# Shaping a nanobody against ribosomal protein eL20

A histidine, the only one in the site, sits on a helix near two phenylalanines of a β-sheet. The site continues across the strands to a run of acidic residues. It belongs to the target, archaeal eL20, a protein of the large ribosomal subunit.

Target sequence: MKAYRVNGSFEMGINRHQSFSKEFISQDMNHAKEKILCLLGSKHGVARRQVTVDEVLELKPDEITDPVVKHKIIDLHM

Starting nanobody: QVQLVESGGGSAQPGGSLRLSCAVSGSISGILAVGWFRQAPGKQRELVARITAASGSINYADSVKGRFTISRDNGWNTVYLQSNSLKPEDSAVYYCNVIQDSSGPFGSQLYWGQGTQVTVSS

All structures and binding outcomes here are computed, and none is measured. Residues are numbered sequentially along each chain, without an antibody numbering scheme.

In the starting model, the binder's CDR3 loop lies against target Ser21 and the aromatic patch, CDR2 faces target Lys60 and Glu63, and the framework meets target Asp54 and Glu55. Each candidate changes the binder and is compared with the best design so far.

## 1. Positions 52 and 110

How do Thr52→Val and Leu110→Trp together affect affinity?

Result: Predicted affinity falls sharply. Thr52 in CDR2 hydrogen-bonds to target Glu63, and Leu110 in CDR3 rests on target Ser21. Valine lacks the hydroxyl and tryptophan needs more room, so either could be responsible. The candidate has no reliable placement on the target, and the starting design stays.

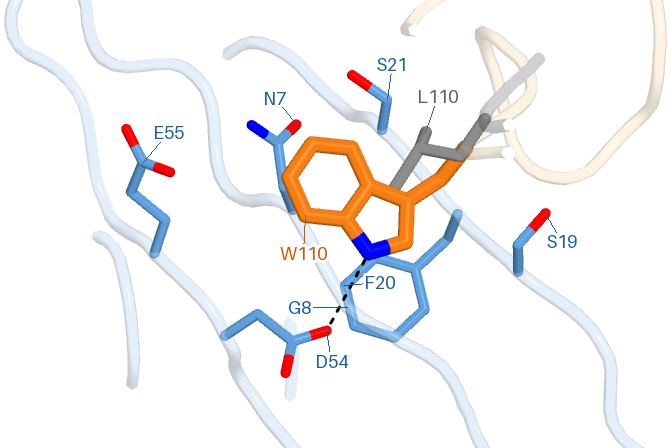
Leu110→Trp near target Asn7, Phe20 and Ser21, with the old side chain gray, the new one orange and target residues blue. In every panel, a dashed line is a polar contact in that particular model; the discussion ignores those that don't recur across predictions.

## 2. Position 32

Should Leu32→Arg go into the next round?

Result: No; it is predicted to undermine binding severely. Leu32 in CDR1 packs against target Thr65, and with arginine the model finds no convincing bound arrangement. A long, charged side chain may be a poor substitute in this small packing contact.

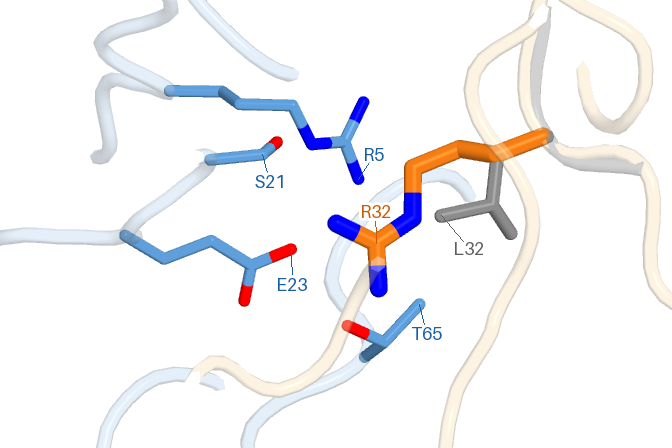
Leu32→Arg, overlaid on the earlier pose, near target Arg5, Glu23 and Thr65.

## 3. Position 107

What is the expected effect of Gly107→Asp?

Result: It is expected to diminish binding greatly. Gly107 in CDR3 only grazes target Ser21 and Lys22. Aspartate might seem a partner for that lysine, but no dependable complex emerges. The loop may need glycine's small size or its backbone freedom.

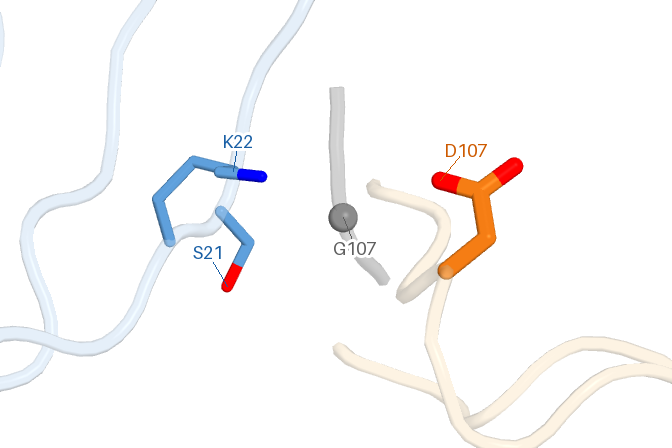
Gly107→Asp, overlaid on the earlier pose, beside target Ser21 and Lys22.

## 4. Position 108

Does Ser108→Thr push affinity up or down?

Result: Far down, in the prediction. Ser108 in CDR3 forms a backbone-to-backbone hydrogen bond with target Ser21. Threonine adds only a methyl group, yet the binder's placement becomes uncertain. Branching so near the backbone may disturb that close pairing.

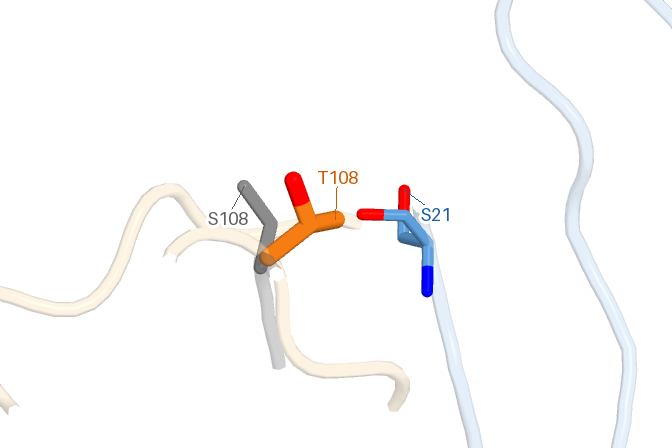
Ser108→Thr, overlaid on the earlier pose, beside target Ser21.

## 5. Position 105

How does Pro105→Trp affect affinity?

Result: Predicted affinity decreases. Pro105 in CDR3 makes only glancing contact with target Lys22, and the tryptophan version cannot be placed with confidence. The contacts do not explain the loss. The starting design remains the best so far.

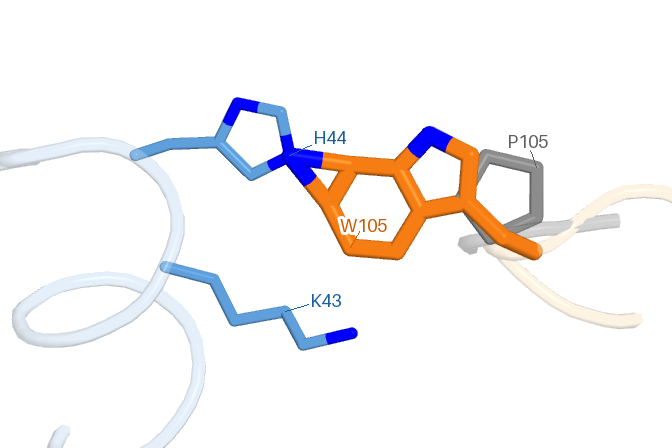
Pro105→Trp near target Lys43 and His44.

## 6. Positions 50 and 105

Should Arg50→Met and Pro105→Asp go into the next round?

Result: Yes; the pair is predicted to boost binding. In CDR2, Arg50's salt bridge to target Glu55 goes, and Met50 just brushes target Arg5. Framework Arg45 now pairs with that glutamate instead. Asp105 packs against target His44, where proline only skimmed target Lys22.

Binder Ser55 and Ser57 gain contacts with target Asp62, while binder Phe106 loses its packing on target Phe20 and its backbone bond to target Ser21. Removing a positive charge near target Arg5 may help, but neither change is tested alone. Both are carried forward.

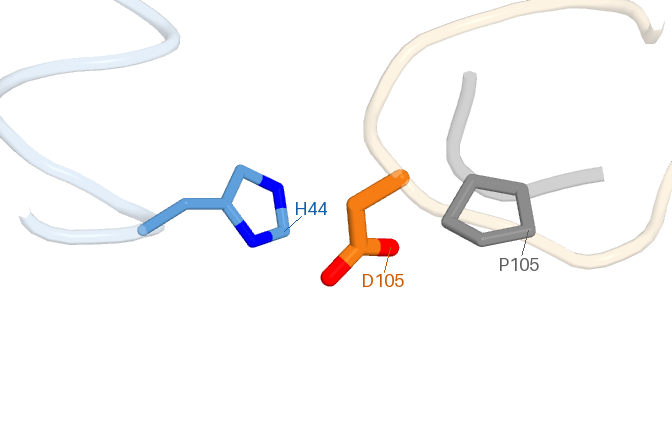
Pro105→Asp beside target His44.

## 7. Position 106

What is the expected effect of Phe106→Trp?

Result: It is expected to enhance binding greatly. Phe106 in CDR3 lies against target Phe10, Gln18 and His44. Tryptophan keeps all three and also reaches target Phe20, while binder Asp105 gains a hydrogen bond to target Lys22 involving the backbone. The larger ring probably covers the aromatic patch more fully. Trp106 joins the best design so far.

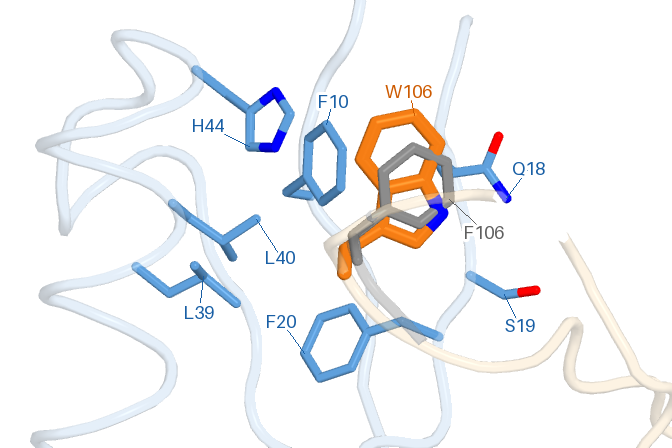
Phe106→Trp among target Phe10, Gln18, Phe20 and His44.

## 8. Position 108

Does Ser108→Arg push affinity up or down?

Result: Down, and by a wide predicted margin. Arginine hydrogen-bonds to target Thr65 and packs on it and target Asp66, but the backbone bond to target Ser21 disappears. Binder Trp106 also leaves target Phe20, Asp105 loses its bond to target Lys22, and framework Phe37 leaves target Leu57. The new contacts seem to come at the cost of seating CDR3 properly, so serine stays.

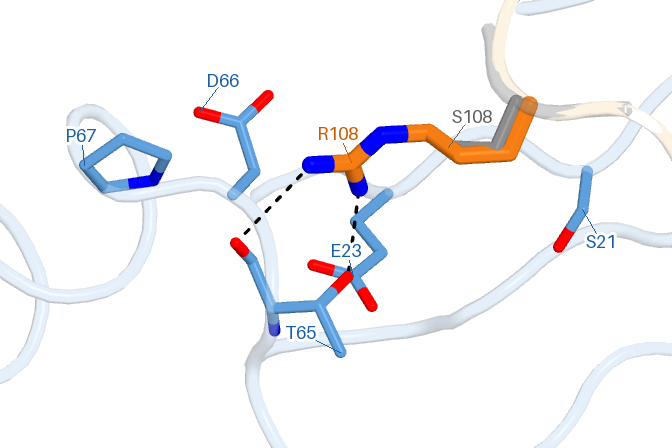
Ser108→Arg near target Ser21, Thr65 and Asp66.

## 9. Positions 105 and 108

How do Asp105→Leu and Ser108→Gly together affect affinity?

Result: Predicted affinity drops steeply, and no trustworthy complex is found. The original residues make hydrogen bonds with target Lys22 and Ser21, respectively. Both bonds involve backbone atoms and could in principle survive, but glycine may loosen the loop or leucine may shift it. The two effects cannot be separated.

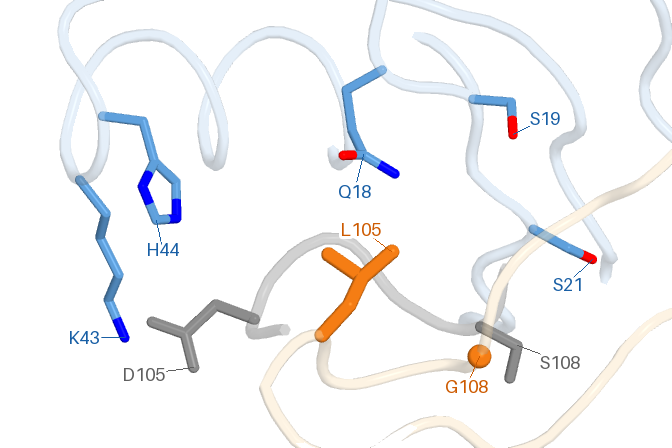
Asp105→Leu and Ser108→Gly, overlaid on the earlier pose, near target Ser21, Lys43 and His44.

## 10. Position 52

Should Thr52→Lys go into the next round?

Result: No; modelled binding suffers badly. Thr52 packs on target Glu63, so a positive charge looks attractive, yet the lysine variant has no well-defined position on the target. A compact residue may fit here where a long one cannot.

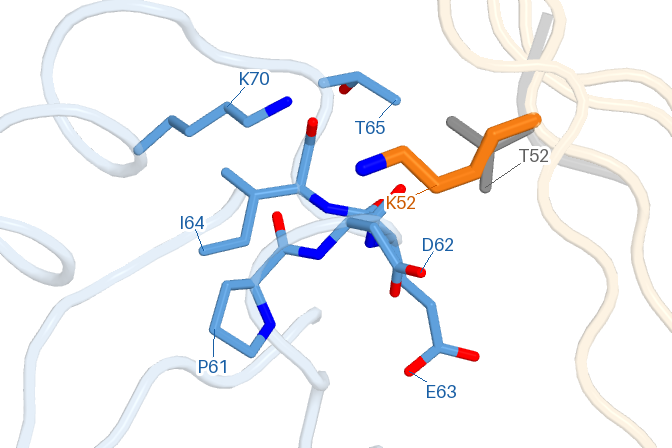
Thr52→Lys, overlaid on the earlier pose, near target Asp62, Glu63 and Thr65.

## 11. Position 50

What is the expected effect of Met50→Asp?

Result: Binding is expected to weaken greatly. Met50 lightly touches target Arg5, but aspartate yields no credible complex, let alone a salt bridge to it. A short acid may be unable to reach the arginine and may be repelled by nearby target Glu63.

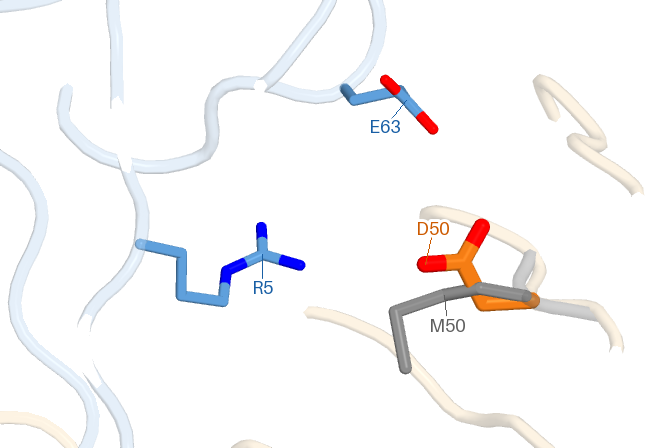
Met50→Asp, overlaid on the earlier pose, near target Arg5 and Glu63.

## 12. Position 99

Does Ile99→Val push affinity up or down?

Result: Steeply down, the model predicts. Ile99 in CDR3 packs against target Arg5 and Ser21. With just one carbon fewer, the binder no longer docks convincingly, which suggests a close fit that depends on isoleucine's shape.

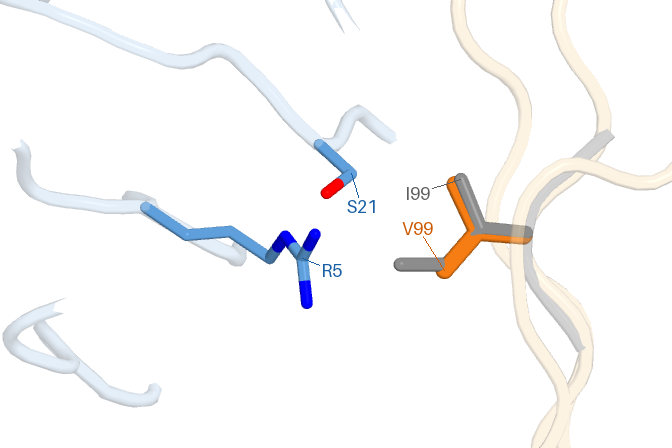
Ile99→Val, overlaid on the earlier pose, beside target Arg5 and Ser21.

## 13. Positions 33 and 59

How do Ala33→Ser and Asn59→Arg together affect affinity?

Result: Predicted affinity increases. Ala33 in CDR1 has no stable target contact, and serine only grazes target Arg5. In CDR2, Asn59's hydrogen bond to target Glu63 becomes a salt bridge from Arg59, which also bonds to the backbone of target Glu58.

Binder Arg45, Met50 and Trp112 gain packing on target Asp54, Glu63 and Glu55, respectively, while binder Phe37 leaves target Leu57 and binder Leu110 leaves target Ser21. Arginine suits this acidic stretch, but the gain can be credited only to the pair. Both changes are carried forward.

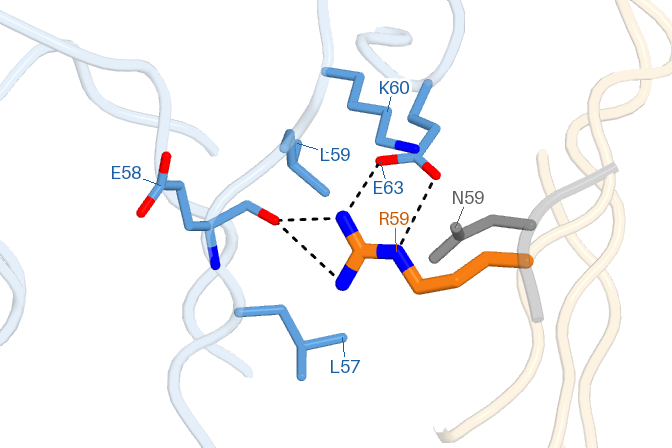
Asn59→Arg near target Glu58, Lys60 and Glu63.

## 14. Position 106

Should Trp106→Phe go into the next round?

Result: No; it is predicted to weaken binding. Phenylalanine keeps target Phe10, Gln18 and His44 but trades target Phe20 for Leu40. Binder Asp105 gains packing on target His44, without making up the loss. This reversal supports the inference that reaching target Phe20 matters.

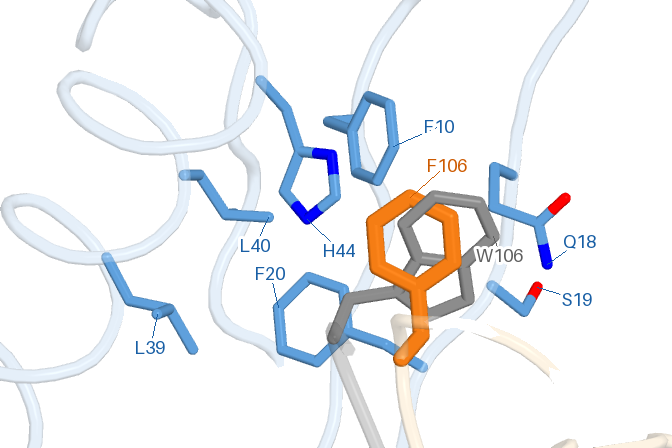
Trp106→Phe among target Phe10, Phe20, Leu40 and His44.

## 15. Positions 57 and 106

What is the expected effect of Ser57→Gly with Trp106→Glu?

Result: A large loss of binding is expected, with no reliable bound structure. Glycine removes the CDR2 side chain that hydrogen-bonds to target Asp62, and glutamate replaces the ring on the aromatic patch with a charge. The latter seems the likelier cause, though this candidate cannot show it.

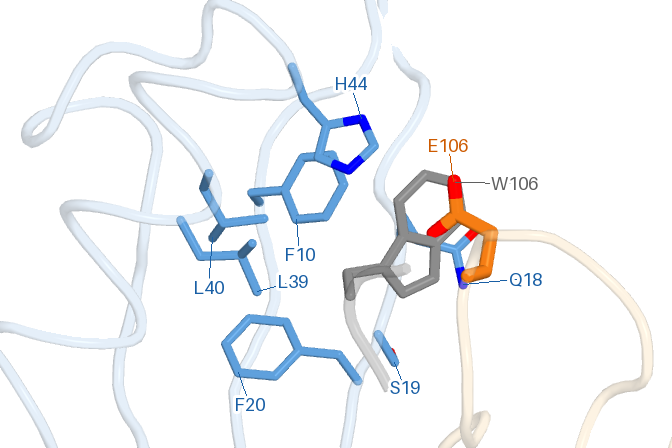
Trp106→Glu, overlaid on the earlier pose, among target Phe10, Phe20 and His44.

## 16. Positions 106 and 107

Do Trp106→Asp and Gly107→Arg push affinity up or down?

Result: Far down, as computed, and the binder's position is again unresolved. Aspartate cannot supply tryptophan's broad packing, and arginine may crowd the place where glycine passes target Ser21 and Lys22. Either could account for the loss.

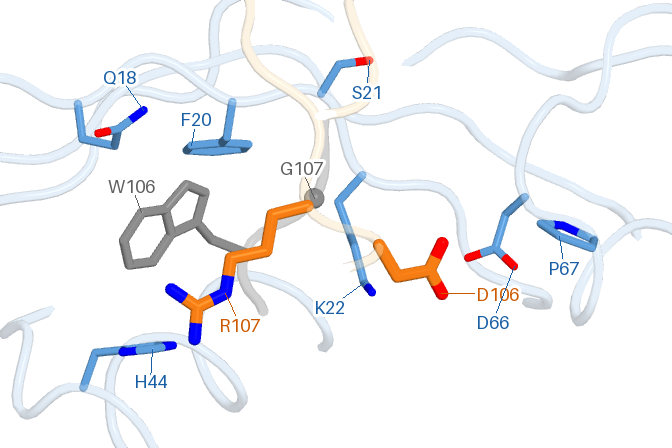
Trp106→Asp and Gly107→Arg, overlaid on the earlier pose, near target Phe20, Ser21, Lys22 and His44.

## 17. Positions 55 and 57

How do Ser55→Thr and Ser57→Glu together affect affinity?

Result: There is no discernible effect on predicted affinity. Thr55 keeps serine's packing and its hydrogen bond to the backbone of target Asp62. Glu57 still packs on that aspartate, but loses its hydrogen bond and brings negative charge close to target Asp62 and Glu63. Binder Trp112 also leaves target Glu55. The contacts do not explain why this costs so little. Both serines stay.

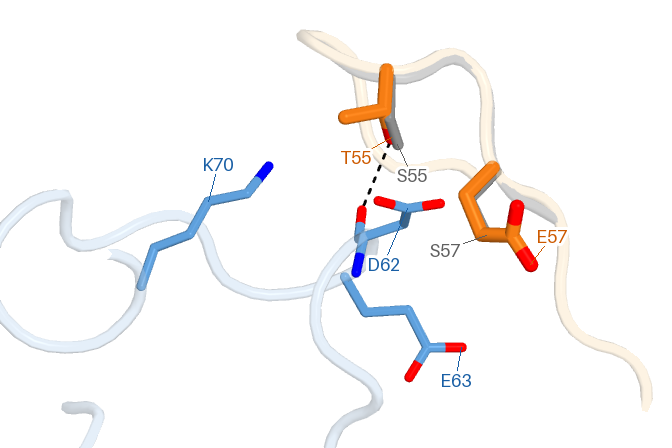
Ser55→Thr and Ser57→Glu near target Asp62, Glu63 and Lys70.

## 18. Position 105

Should Asp105→Phe go into the next round?

Result: It is optional; predicted binding is about the same. Asp105 now only skims target Lys22, Leu39 and His44. Phenylalanine packs on target Phe10, Leu40 and His44, but binder Trp106 loses its own contact with that histidine. The neighboring rings may be competing for one surface. Aspartate is retained.

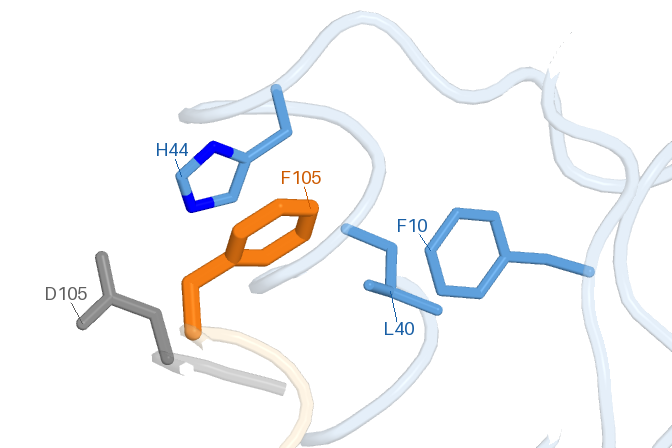
Asp105→Phe beside target Phe10, Leu40 and His44.

## 19. Positions 52 and 99

What is the expected effect of Thr52→Asn with Ile99→Met?

Result: It is expected to diminish binding severely, leaving no convincing complex. Thr52 packs on target Glu63, and Ile99 on target Arg5 and Ser21. Both replacements lack a branch next to the backbone and may fit less snugly, but their shares of the loss are unknown.

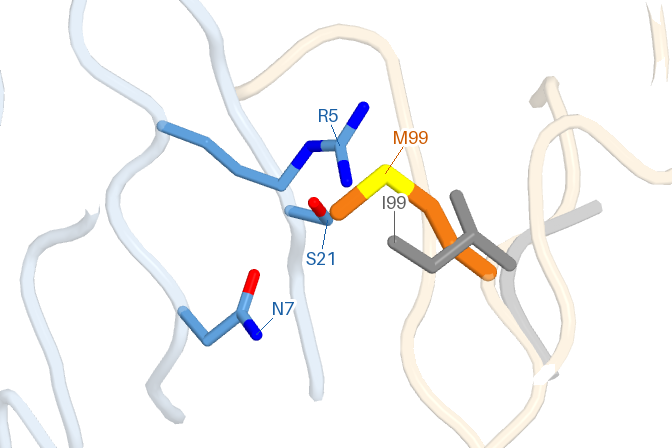
Ile99→Met, overlaid on the earlier pose, near target Arg5, Asn7 and Ser21.

## The best design and what the target wants

Candidate 13 is the best overall, carrying Ala33→Ser, Arg50→Met, Asn59→Arg, Pro105→Asp and Phe106→Trp. It is predicted to bind far better than the starting design, and its interface is modelled with confidence.

Final nanobody: QVQLVESGGGSAQPGGSLRLSCAVSGSISGILSVGWFRQAPGKQRELVAMITAASGSIRYADSVKGRFTISRDNGWNTVYLQSNSLKPEDSAVYYCNVIQDSSGDWGSQLYWGQGTQVTVSS

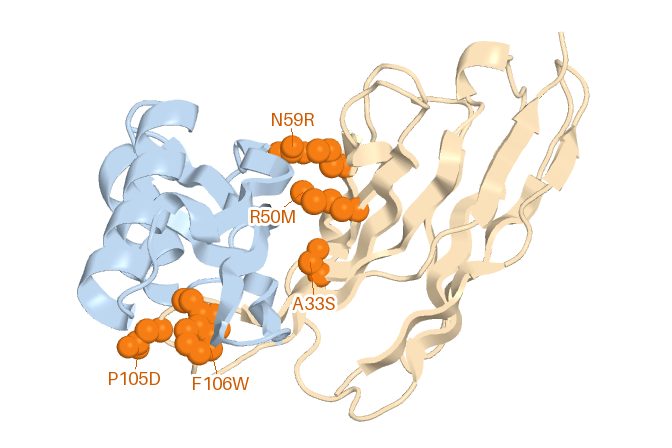
The final complex, with the target pale blue, the binder pale orange and the side chains that differ from the start as orange spheres.

The predictions favor a large aromatic residue at binder position 106, with tryptophan spanning target Phe10, Gln18, Phe20 and His44. Around it, they favor keeping Gly107, Ser108 for backbone pairing with target Ser21, and Ile99 against target Arg5 and Ser21. Binder Gln109 adds a hydrogen bond to target Gln18, and Leu110 packs on target Asn7 and Phe20. Position 105 is more forgiving, accepting aspartate or phenylalanine.

Along the acidic stretch, the favored design places Arg45 at target Asp54 and Glu55, and Arg59 at target Glu63. Uncharged Met50 and compact Thr52 also pack on that glutamate. Small hydroxyl side chains at 55 and 57 meet target Asp62, with some room for variation, while Leu32 rests on target Thr65.

The predictions argue against acids at 50 and 107, probably at 106 too, and against long positive side chains at 32, 52 and 108. They also discourage even small changes of shape at 99 and 108. An opposite charge nearby is not enough reason for a change, since the side chain must apparently also fit without unseating the rest of the binder.